Engineer: The target is a bacterial ribosomal protein eL8/eL30/eS12/Gadd45 domain-containing protein.

Target sequence: MSNRTRRRLRLRPTLPSTKRSRVKAKRRAETLRLLGLARRAGAVAPGTDAARRSVRRGEARLVLMAGDASGVQLDKIRKELKKRPIPQAILGDRATLGAAIGKAPLAAVAVTDESFATRLLQDLEHEIEVASDVEGQR

Starting nanobody, numbered sequentially along the chain: QVQLQESGGGLVEAGGSLRLSCLGSGLISDFLFIGWFRQAPGKEREFVASIKIRSGSTNYADSVKGRFTISRDNAKNTVYLQMSSLKPEDTAVYYCAGYGTRFGVVWGQGTQVTVSS

Computed backbone of the complex, before any changes:
Amino acid sequence: MSNRTRRRLRLRPTLPSTKRSRVKAKRRAETLRLLGLARRAGAVAPGTDAARRSVRRGEARLVLMAGDASGVQLDKIRKELKKRPIPQAILGDRATLGAAIGKAPLAAVAVTDESFATRLLQDLEHEIEVASDVEGQR
Amino acid sequence: QVQLQESGGGLVEAGGSLRLSCLGSGLISDFLFIGWFRQAPGKEREFVASIKIRSGSTNYADSVKGRFTISRDNAKNTVYLQMSSLKPEDTAVYYCAGYGTRFGVVWGQGTQVTVSS
């Protein structure tokens, strides 16, 4: 192993926030893996149009949006969500959402199976919104 | 099956107040959130207010901010919508609705609020 691992003398002892950042990153990775399982089980509607249709049909249980999606990209699905008590959350960016389900970058994904939605919501509990304009990061 | 039941609707003059109640047949702590939606004649149903049951965090439609307050009382197993400075435009059927991870979406039957000028 490299001698460079011994150089922990450069650690800053006053910053416990690094533990919180690692826990948050691990939780996000686990959530994205679970979304991938849901896709393979046929339990997602990928993309803004498919997600909007699933919301209108009453099939959506959870809507996930990319943090870098614009209001223009999400306008029609947000209009449907304002009429319904369906939970929504930001998860990753367009690239990470697409990658999690084996697709090109996506602005939104709906989860259409109650069991997968339940598990995902447990991971996202503090980030859940209802009938709001969830703003993407720009 | 968990059910939600609204009460407190009625006829009120503009500028008046009403308090709506949403009583759960099961514990409201089993919901992630409970909220209010309304549907006026000839219009689509729209969001009014919501409360996350665990944190108490609230969200409001722009049209009601500053006039309506959503709250919860865990001891009475009830969510309230306090409506003040009522306007004729607030006339609608008001629905209580919520989401729980174990049972999905639950809607109440609705209560009529009529605001006369």

Analyst: All structures here are modelled, so every effect on binding is a prediction rather than a measurement.

Engineer: The first mutant changes binder Leu32 to His and Lys52 to Arg. Leu32, in CDR1, rests on target Leu121. Lys52, in CDR2, forms a salt bridge with target Glu129 and a hydrogen bond to the Ile128 backbone. What happens to affinity?

Analyst: Predicted affinity falls sharply. No reliable bound arrangement emerges, so the two effects cannot be separated.

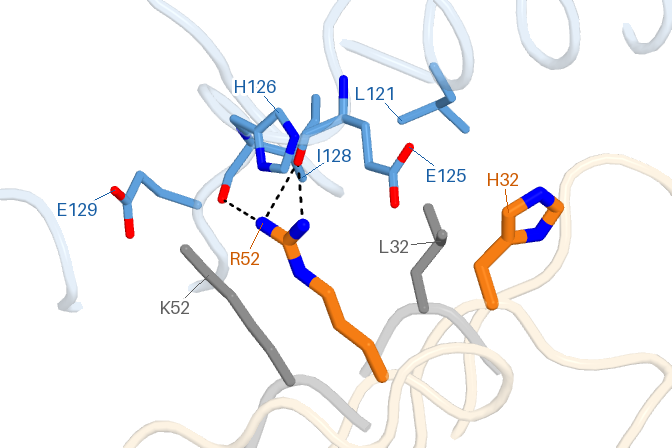
Leu32 to His and Lys52 to Arg, with old side chains gray, new ones orange, and target residues including Leu121, Ile128 and Glu129 blue. These views use one predicted model apiece and draw its polar contacts as dashes; the text counts only contacts that most of the models share.

Engineer: Binder Arg102, in CDR3, grazes target Glu114. Does Arg102 to Glu make a weaker binder?

Analyst: Yes, it is predicted to be weaker. The contact stays marginal, but placing one negative charge near another may be unfavorable.

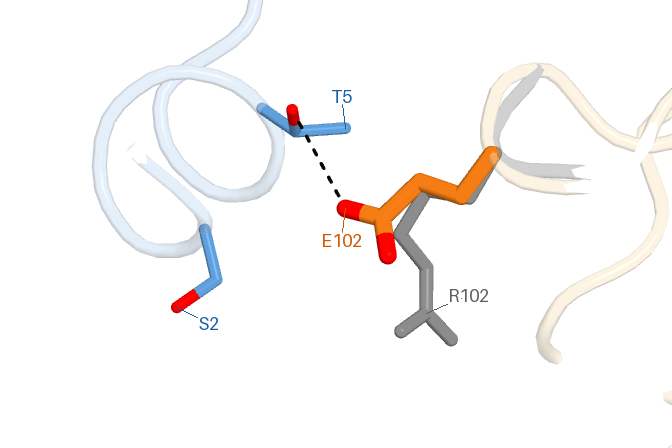
Arg102 to Glu, with the parent laid onto the new pose, near target Ser2 and Thr5.

Engineer: Is binding better or worse with Asp30 to Ser and Thr101 to Met? Asp30, in CDR1, has no stable partner. Thr101, in CDR3, touches target Thr118 and Leu121, with a backbone hydrogen bond to Thr118.

Analyst: Better, by prediction, and this mutant becomes the parent. Met101 keeps the hydrogen bond and lies against target Leu121 and Gln122. Binder Phe37 and Phe47 gain packing on target Lys82, while binder Arg54 loses packing on target Glu125. A longer nonpolar side chain may suit the helix around Leu121, though neither mutation is tested alone.

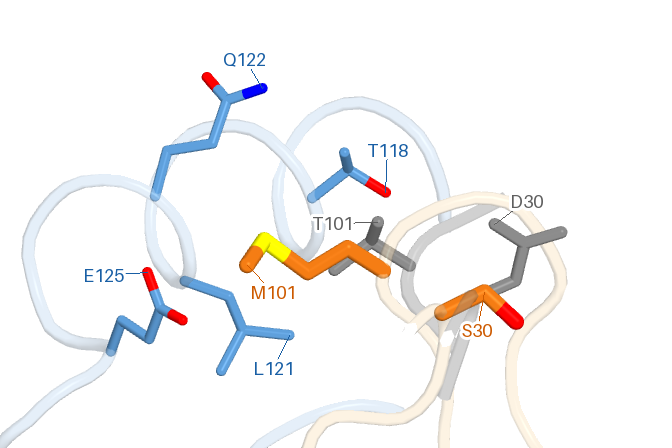
Thr101 to Met and Asp30 to Ser, with target Thr118, Leu121 and Gln122.

Engineer: Binder Arg54, in CDR2, still forms a salt bridge with target Glu125. Tell me what Arg54 to Gly does to affinity.

Analyst: It lowers predicted affinity. Glycine makes no lasting contact, and binder Phe47 loses its packing against target Lys82. The missing charge pair is the likely cost.

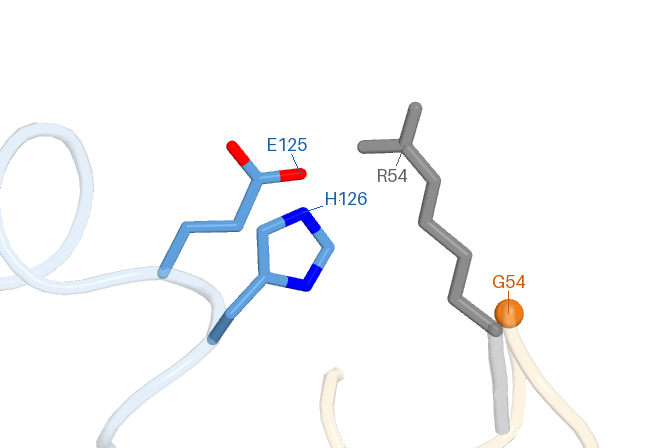
Arg54 to Gly, with target Glu125 and His126.

Engineer: Do Arg54 to Lys and Met101 to Ser weaken the binder? The old residues meet target Glu125 and the patch of Thr118, Leu121 and Gln122, respectively.

Analyst: Yes, predicted binding is much weaker. Lys54 retains the salt bridge, whereas Ser101 only brushes target Glu114 and Thr118. That points toward position 101 without isolating it.

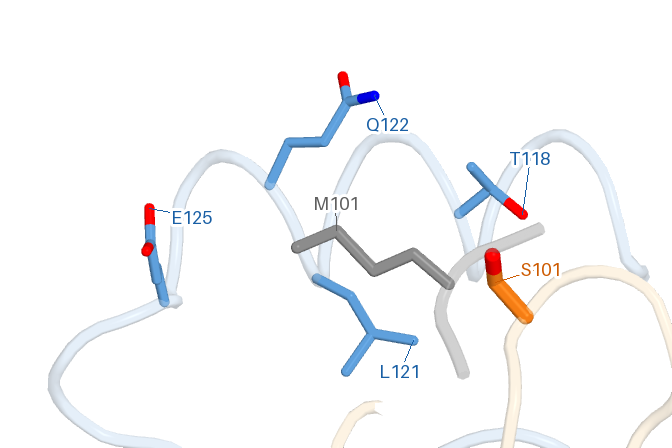
Met101 to Ser, with target Thr118, Leu121 and Gln122.

Engineer: Binder Leu32 contacts target Leu121, and Asn59, in CDR2, hydrogen-bonds to the backbone of target Val130. Is Leu32 to Ala with Asn59 to His better or worse than the parent?

Analyst: Far worse in the prediction, with no convincing complex. Lost nonpolar bulk, a lost hydrogen bond or both could be responsible.

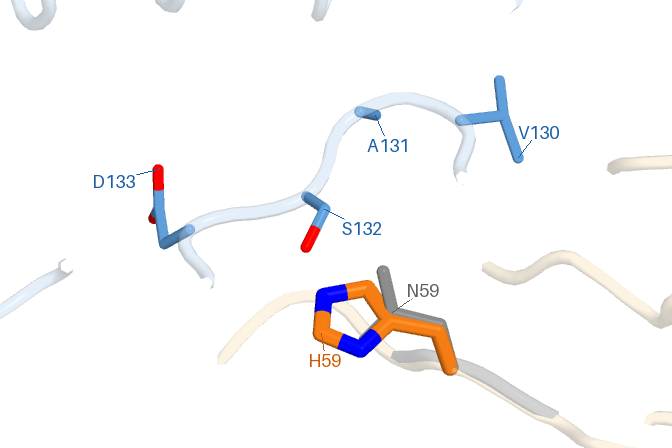
Asn59 to His, laid onto the parent's pose, near target Val130 and Ala131.

Engineer: What do Leu32 to Arg and Arg54 to Tyr do to affinity? They replace partners of target Leu121 and Glu125.

Analyst: They greatly lower computed affinity, and the binder's placement becomes uncertain. Plausibly, a charge suits Leu121 poorly, and tyrosine cannot supply the salt bridge.

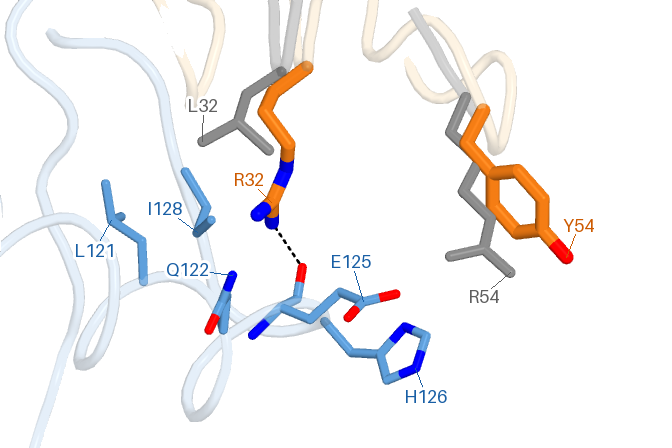
Leu32 to Arg and Arg54 to Tyr, with target Leu121, Glu125 and Ile128.

Engineer: Ser50, in CDR2, skims target Val130. Tyr99, in CDR3, lies against target Pro87 and Leu121 and hydrogen-bonds to the Arg61 backbone. Do Ser50 to Arg and Tyr99 to Asn weaken binding?

Analyst: Yes, severely, in a prediction that yields no dependable pose. Removing the aromatic ring may cost packing, and arginine may crowd Val130.

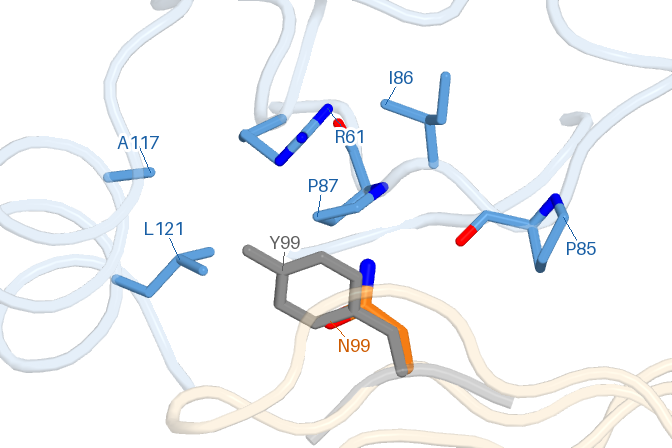
Tyr99 to Asn, laid onto the parent's pose, with target Arg61, Pro87 and Leu121.

Engineer: Phe33, in CDR1, sits among target Pro85, Pro87, Ile128 and Val130. Does Phe33 to Met leave binding better or worse?

Analyst: Predicted binding is far worse, and the docking is unsettled. Methionine is also hydrophobic, so these loop residues probably need the ring's shape.

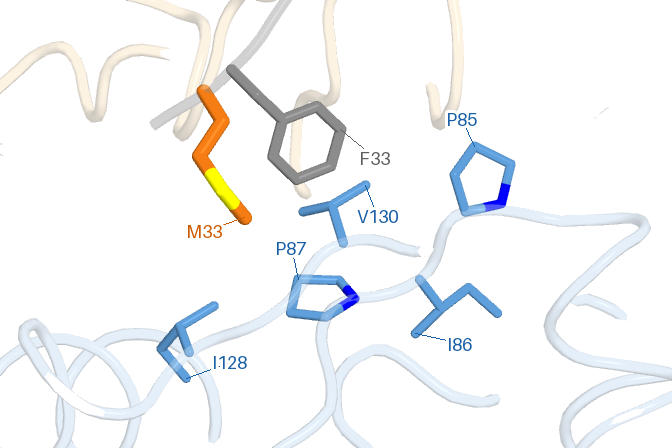
Phe33 to Met, with target Pro85, Pro87, Ile128 and Val130.

Engineer: Tell me what Leu32 to Ile, at the contact with target Leu121, does to affinity.

Analyst: It lowers expected affinity. Ile32 keeps Leu121 and adds target Ile128, while binder Phe37 loses target Lys82. Branching closer to the backbone may disturb the fit, but the local contacts do not explain the drop.

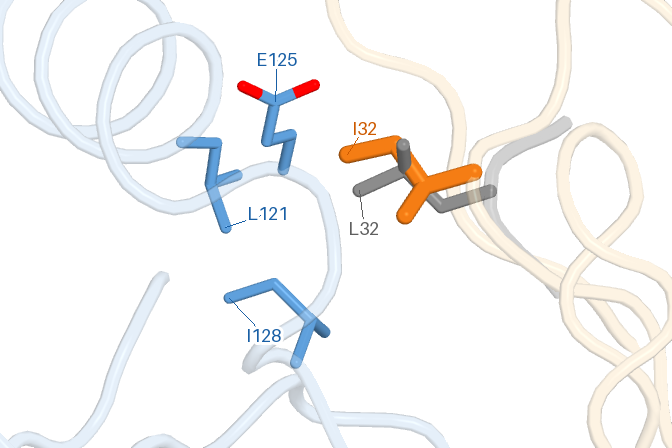
Leu32 to Ile, with target Leu121, Glu125 and Ile128.

Engineer: Is the binder weaker with Leu32 to Phe and Gly98 to Tyr? Leu32 meets target Leu121, and Gly98, in CDR3, just reaches target Pro85.

Analyst: Yes, it is predicted to be much weaker, without a trustworthy pose. There may be too little room for one or both rings.

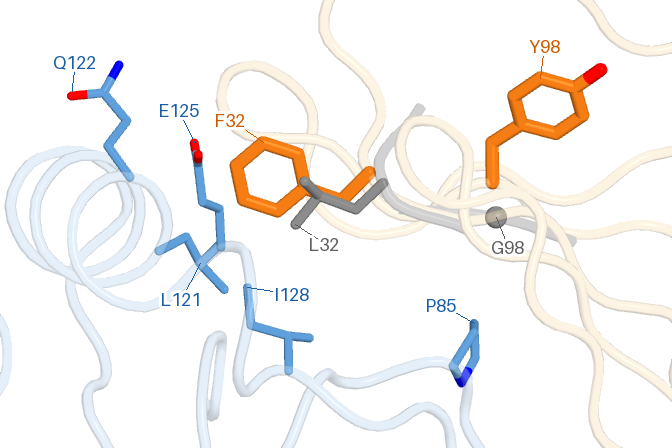
Leu32 to Phe and Gly98 to Tyr, with target Pro85, Leu121 and Ile128.

Engineer: In this parent, binder Arg102 has no consistent target contact. Is Arg102 to Lys better or worse?

Analyst: Better in predicted binding, so it is carried forward. Lys102 only grazes target Glu114. Positive charge may suit that neighborhood, but the contacts do not explain why lysine beats arginine.

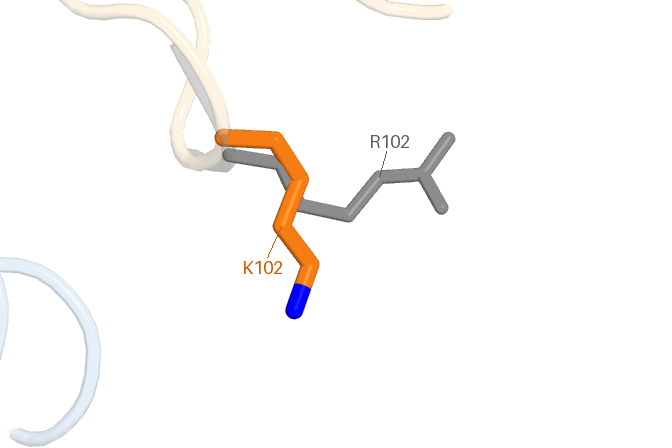
Arg102 to Lys, with no target residue close enough to draw.

Engineer: Val105, in CDR3, leans on target Pro85. What does Val105 to Pro do to affinity?

Analyst: It raises predicted affinity, giving a new parent. Pro105 contacts target Arg61 and Ile86 instead. Binder Ser50, Lys52 and Tyr99 gain packing against target Val130, Ile128 and Arg61, respectively, while binder Met101 loses a contact with target Glu125. Proline may hold the loop in a better-fitting shape.

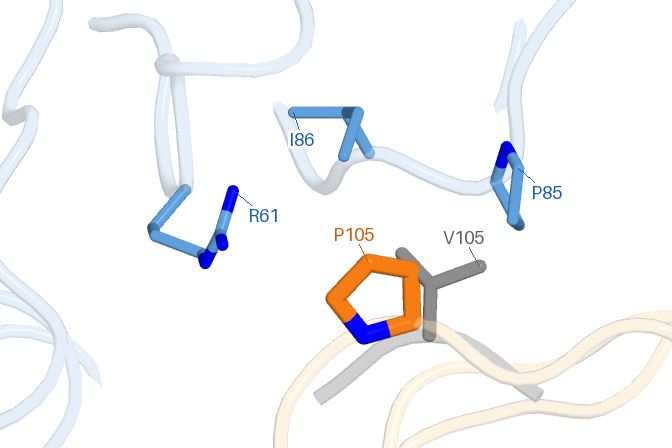
Val105 to Pro, with target Arg61, Pro85 and Ile86.

Engineer: Binder Phe33 still spans target Pro85, Pro87, Ile128 and Val130. Does Phe33 to Leu weaken binding?

Analyst: Yes, the predicted loss is large. Leu33 keeps only Ile128 and Val130, and the binder shifts. Despite some new contacts elsewhere, its Phe37 leaves target Lys82, Lys83 and Arg84. As with methionine, hydrophobicity alone seems insufficient to bridge the two target loops.

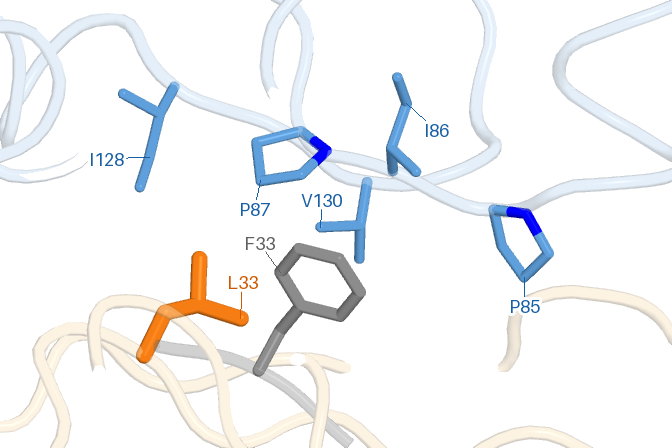
Phe33 to Leu, with target Pro85, Pro87, Ile128 and Val130.

Engineer: Ala97, in CDR3, sits against target Pro85. Is Ala97 to Trp better or worse than the parent?

Analyst: Far worse, as modelled. Trp97 reaches target Val130 as well as Pro85, but the binder moves. Its Phe33 loses Pro85, and its Phe37 loses target Lys82 and Lys83. The bulky ring probably displaces more useful contacts than it adds.

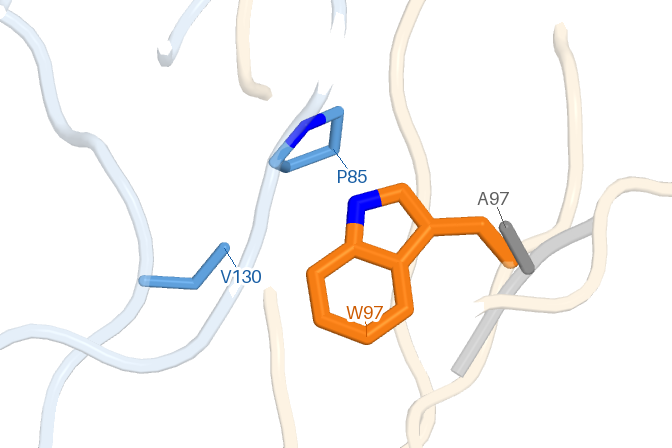
Ala97 to Trp, with target Pro85 and Val130.

Engineer: What does Arg54 to His do to affinity, given the arginine's salt bridge to target Glu125?

Analyst: Computed affinity drops. Histidine scarcely reaches Glu125. Being shorter and mostly neutral, it likely suffers from the same missing charge pair as glycine.

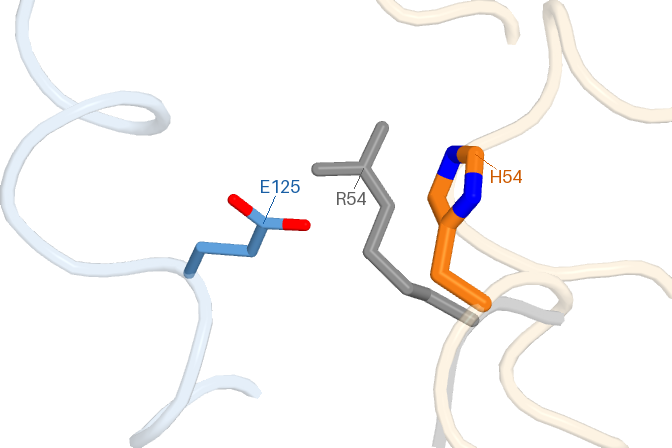
Arg54 to His, with target Glu125.

Engineer: Binder Gly98 lightly touches target Pro85. Does Gly98 to Arg make a weaker binder?

Analyst: Yes, a far weaker one by prediction, with no well-defined complex. The site may lack room for a large side chain, or the loop may need glycine's backbone freedom.

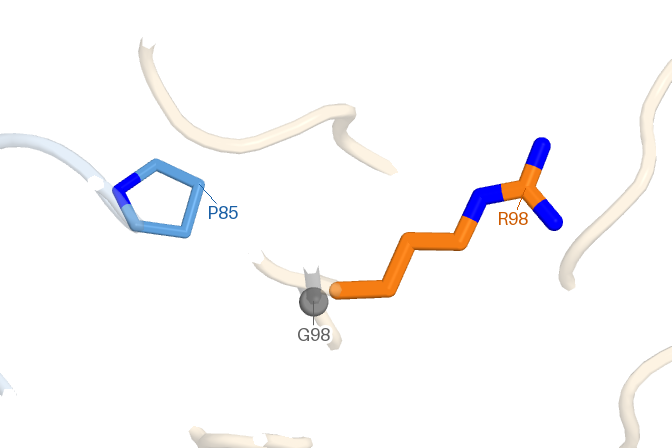
Gly98 to Arg, laid onto the parent's pose, with target Pro85.

Engineer: Binder Leu32 now contacts target Leu121 and Ile128, and Gly98 remains beside target Pro85. Is Leu32 to Asp with Gly98 to Trp better or worse?

Analyst: Expected binding is far worse, and the binder cannot be placed reliably. Charge against a nonpolar patch and bulk beside Pro85 could each contribute.

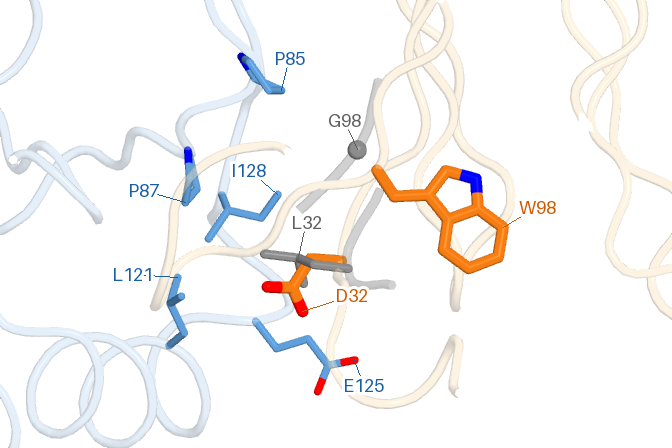
Leu32 to Asp and Gly98 to Trp, laid onto the parent's pose, with target Pro85, Leu121 and Ile128.

Engineer: Which design is best overall?

Analyst: The one carrying Asp30 to Ser, Thr101 to Met, Arg102 to Lys and Val105 to Pro. It is predicted to bind far better than the starting nanobody, with a confidently modelled interface.

Its sequence: QVQLQESGGGLVEAGGSLRLSCLGSGLISSFLFIGWFRQAPGKEREFVASIKIRSGSTNYADSVKGRFTISRDNAKNTVYLQMSSLKPEDTAVYYCAGYGMKFGPVWGQGTQVTVSS

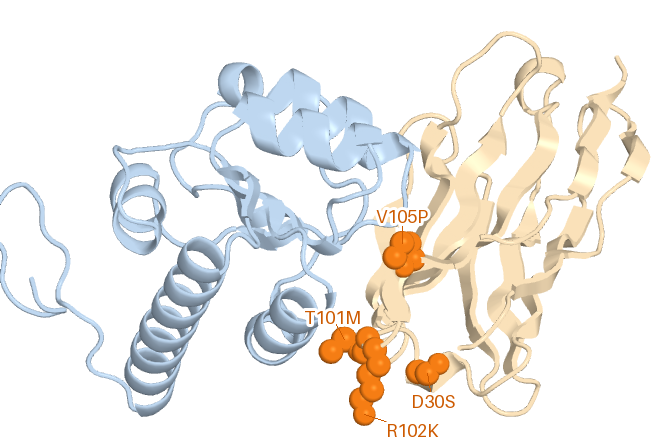
The final complex, with the target pale blue, the binder pale orange and side chains that differ from the start as orange spheres.

Engineer: What does this target want from a binder?

Analyst: The predictions favor closely fitted nonpolar contact with target Pro85, Pro87, Leu121, Ile128 and Val130. On the binder, that means phenylalanine at 33, leucine at 32 and proline at 105. Tyr99 and Met101 also appear useful, though their evidence comes from paired mutations. Framework residues Phe37, Glu44, Arg45, Phe47 and Trp107, never varied here, hold the target stretch from Lys82 to Pro85.

The models also favor positive binder residues near target glutamates: Arg54 at Glu125, Lys52 at Glu129 and, more tentatively, Lys102 near Glu114. They argue against bulk at binder positions 97 and 98, a negative charge at 102, losing the salt bridge at 54, and even conservative replacements of Leu32 or Phe33.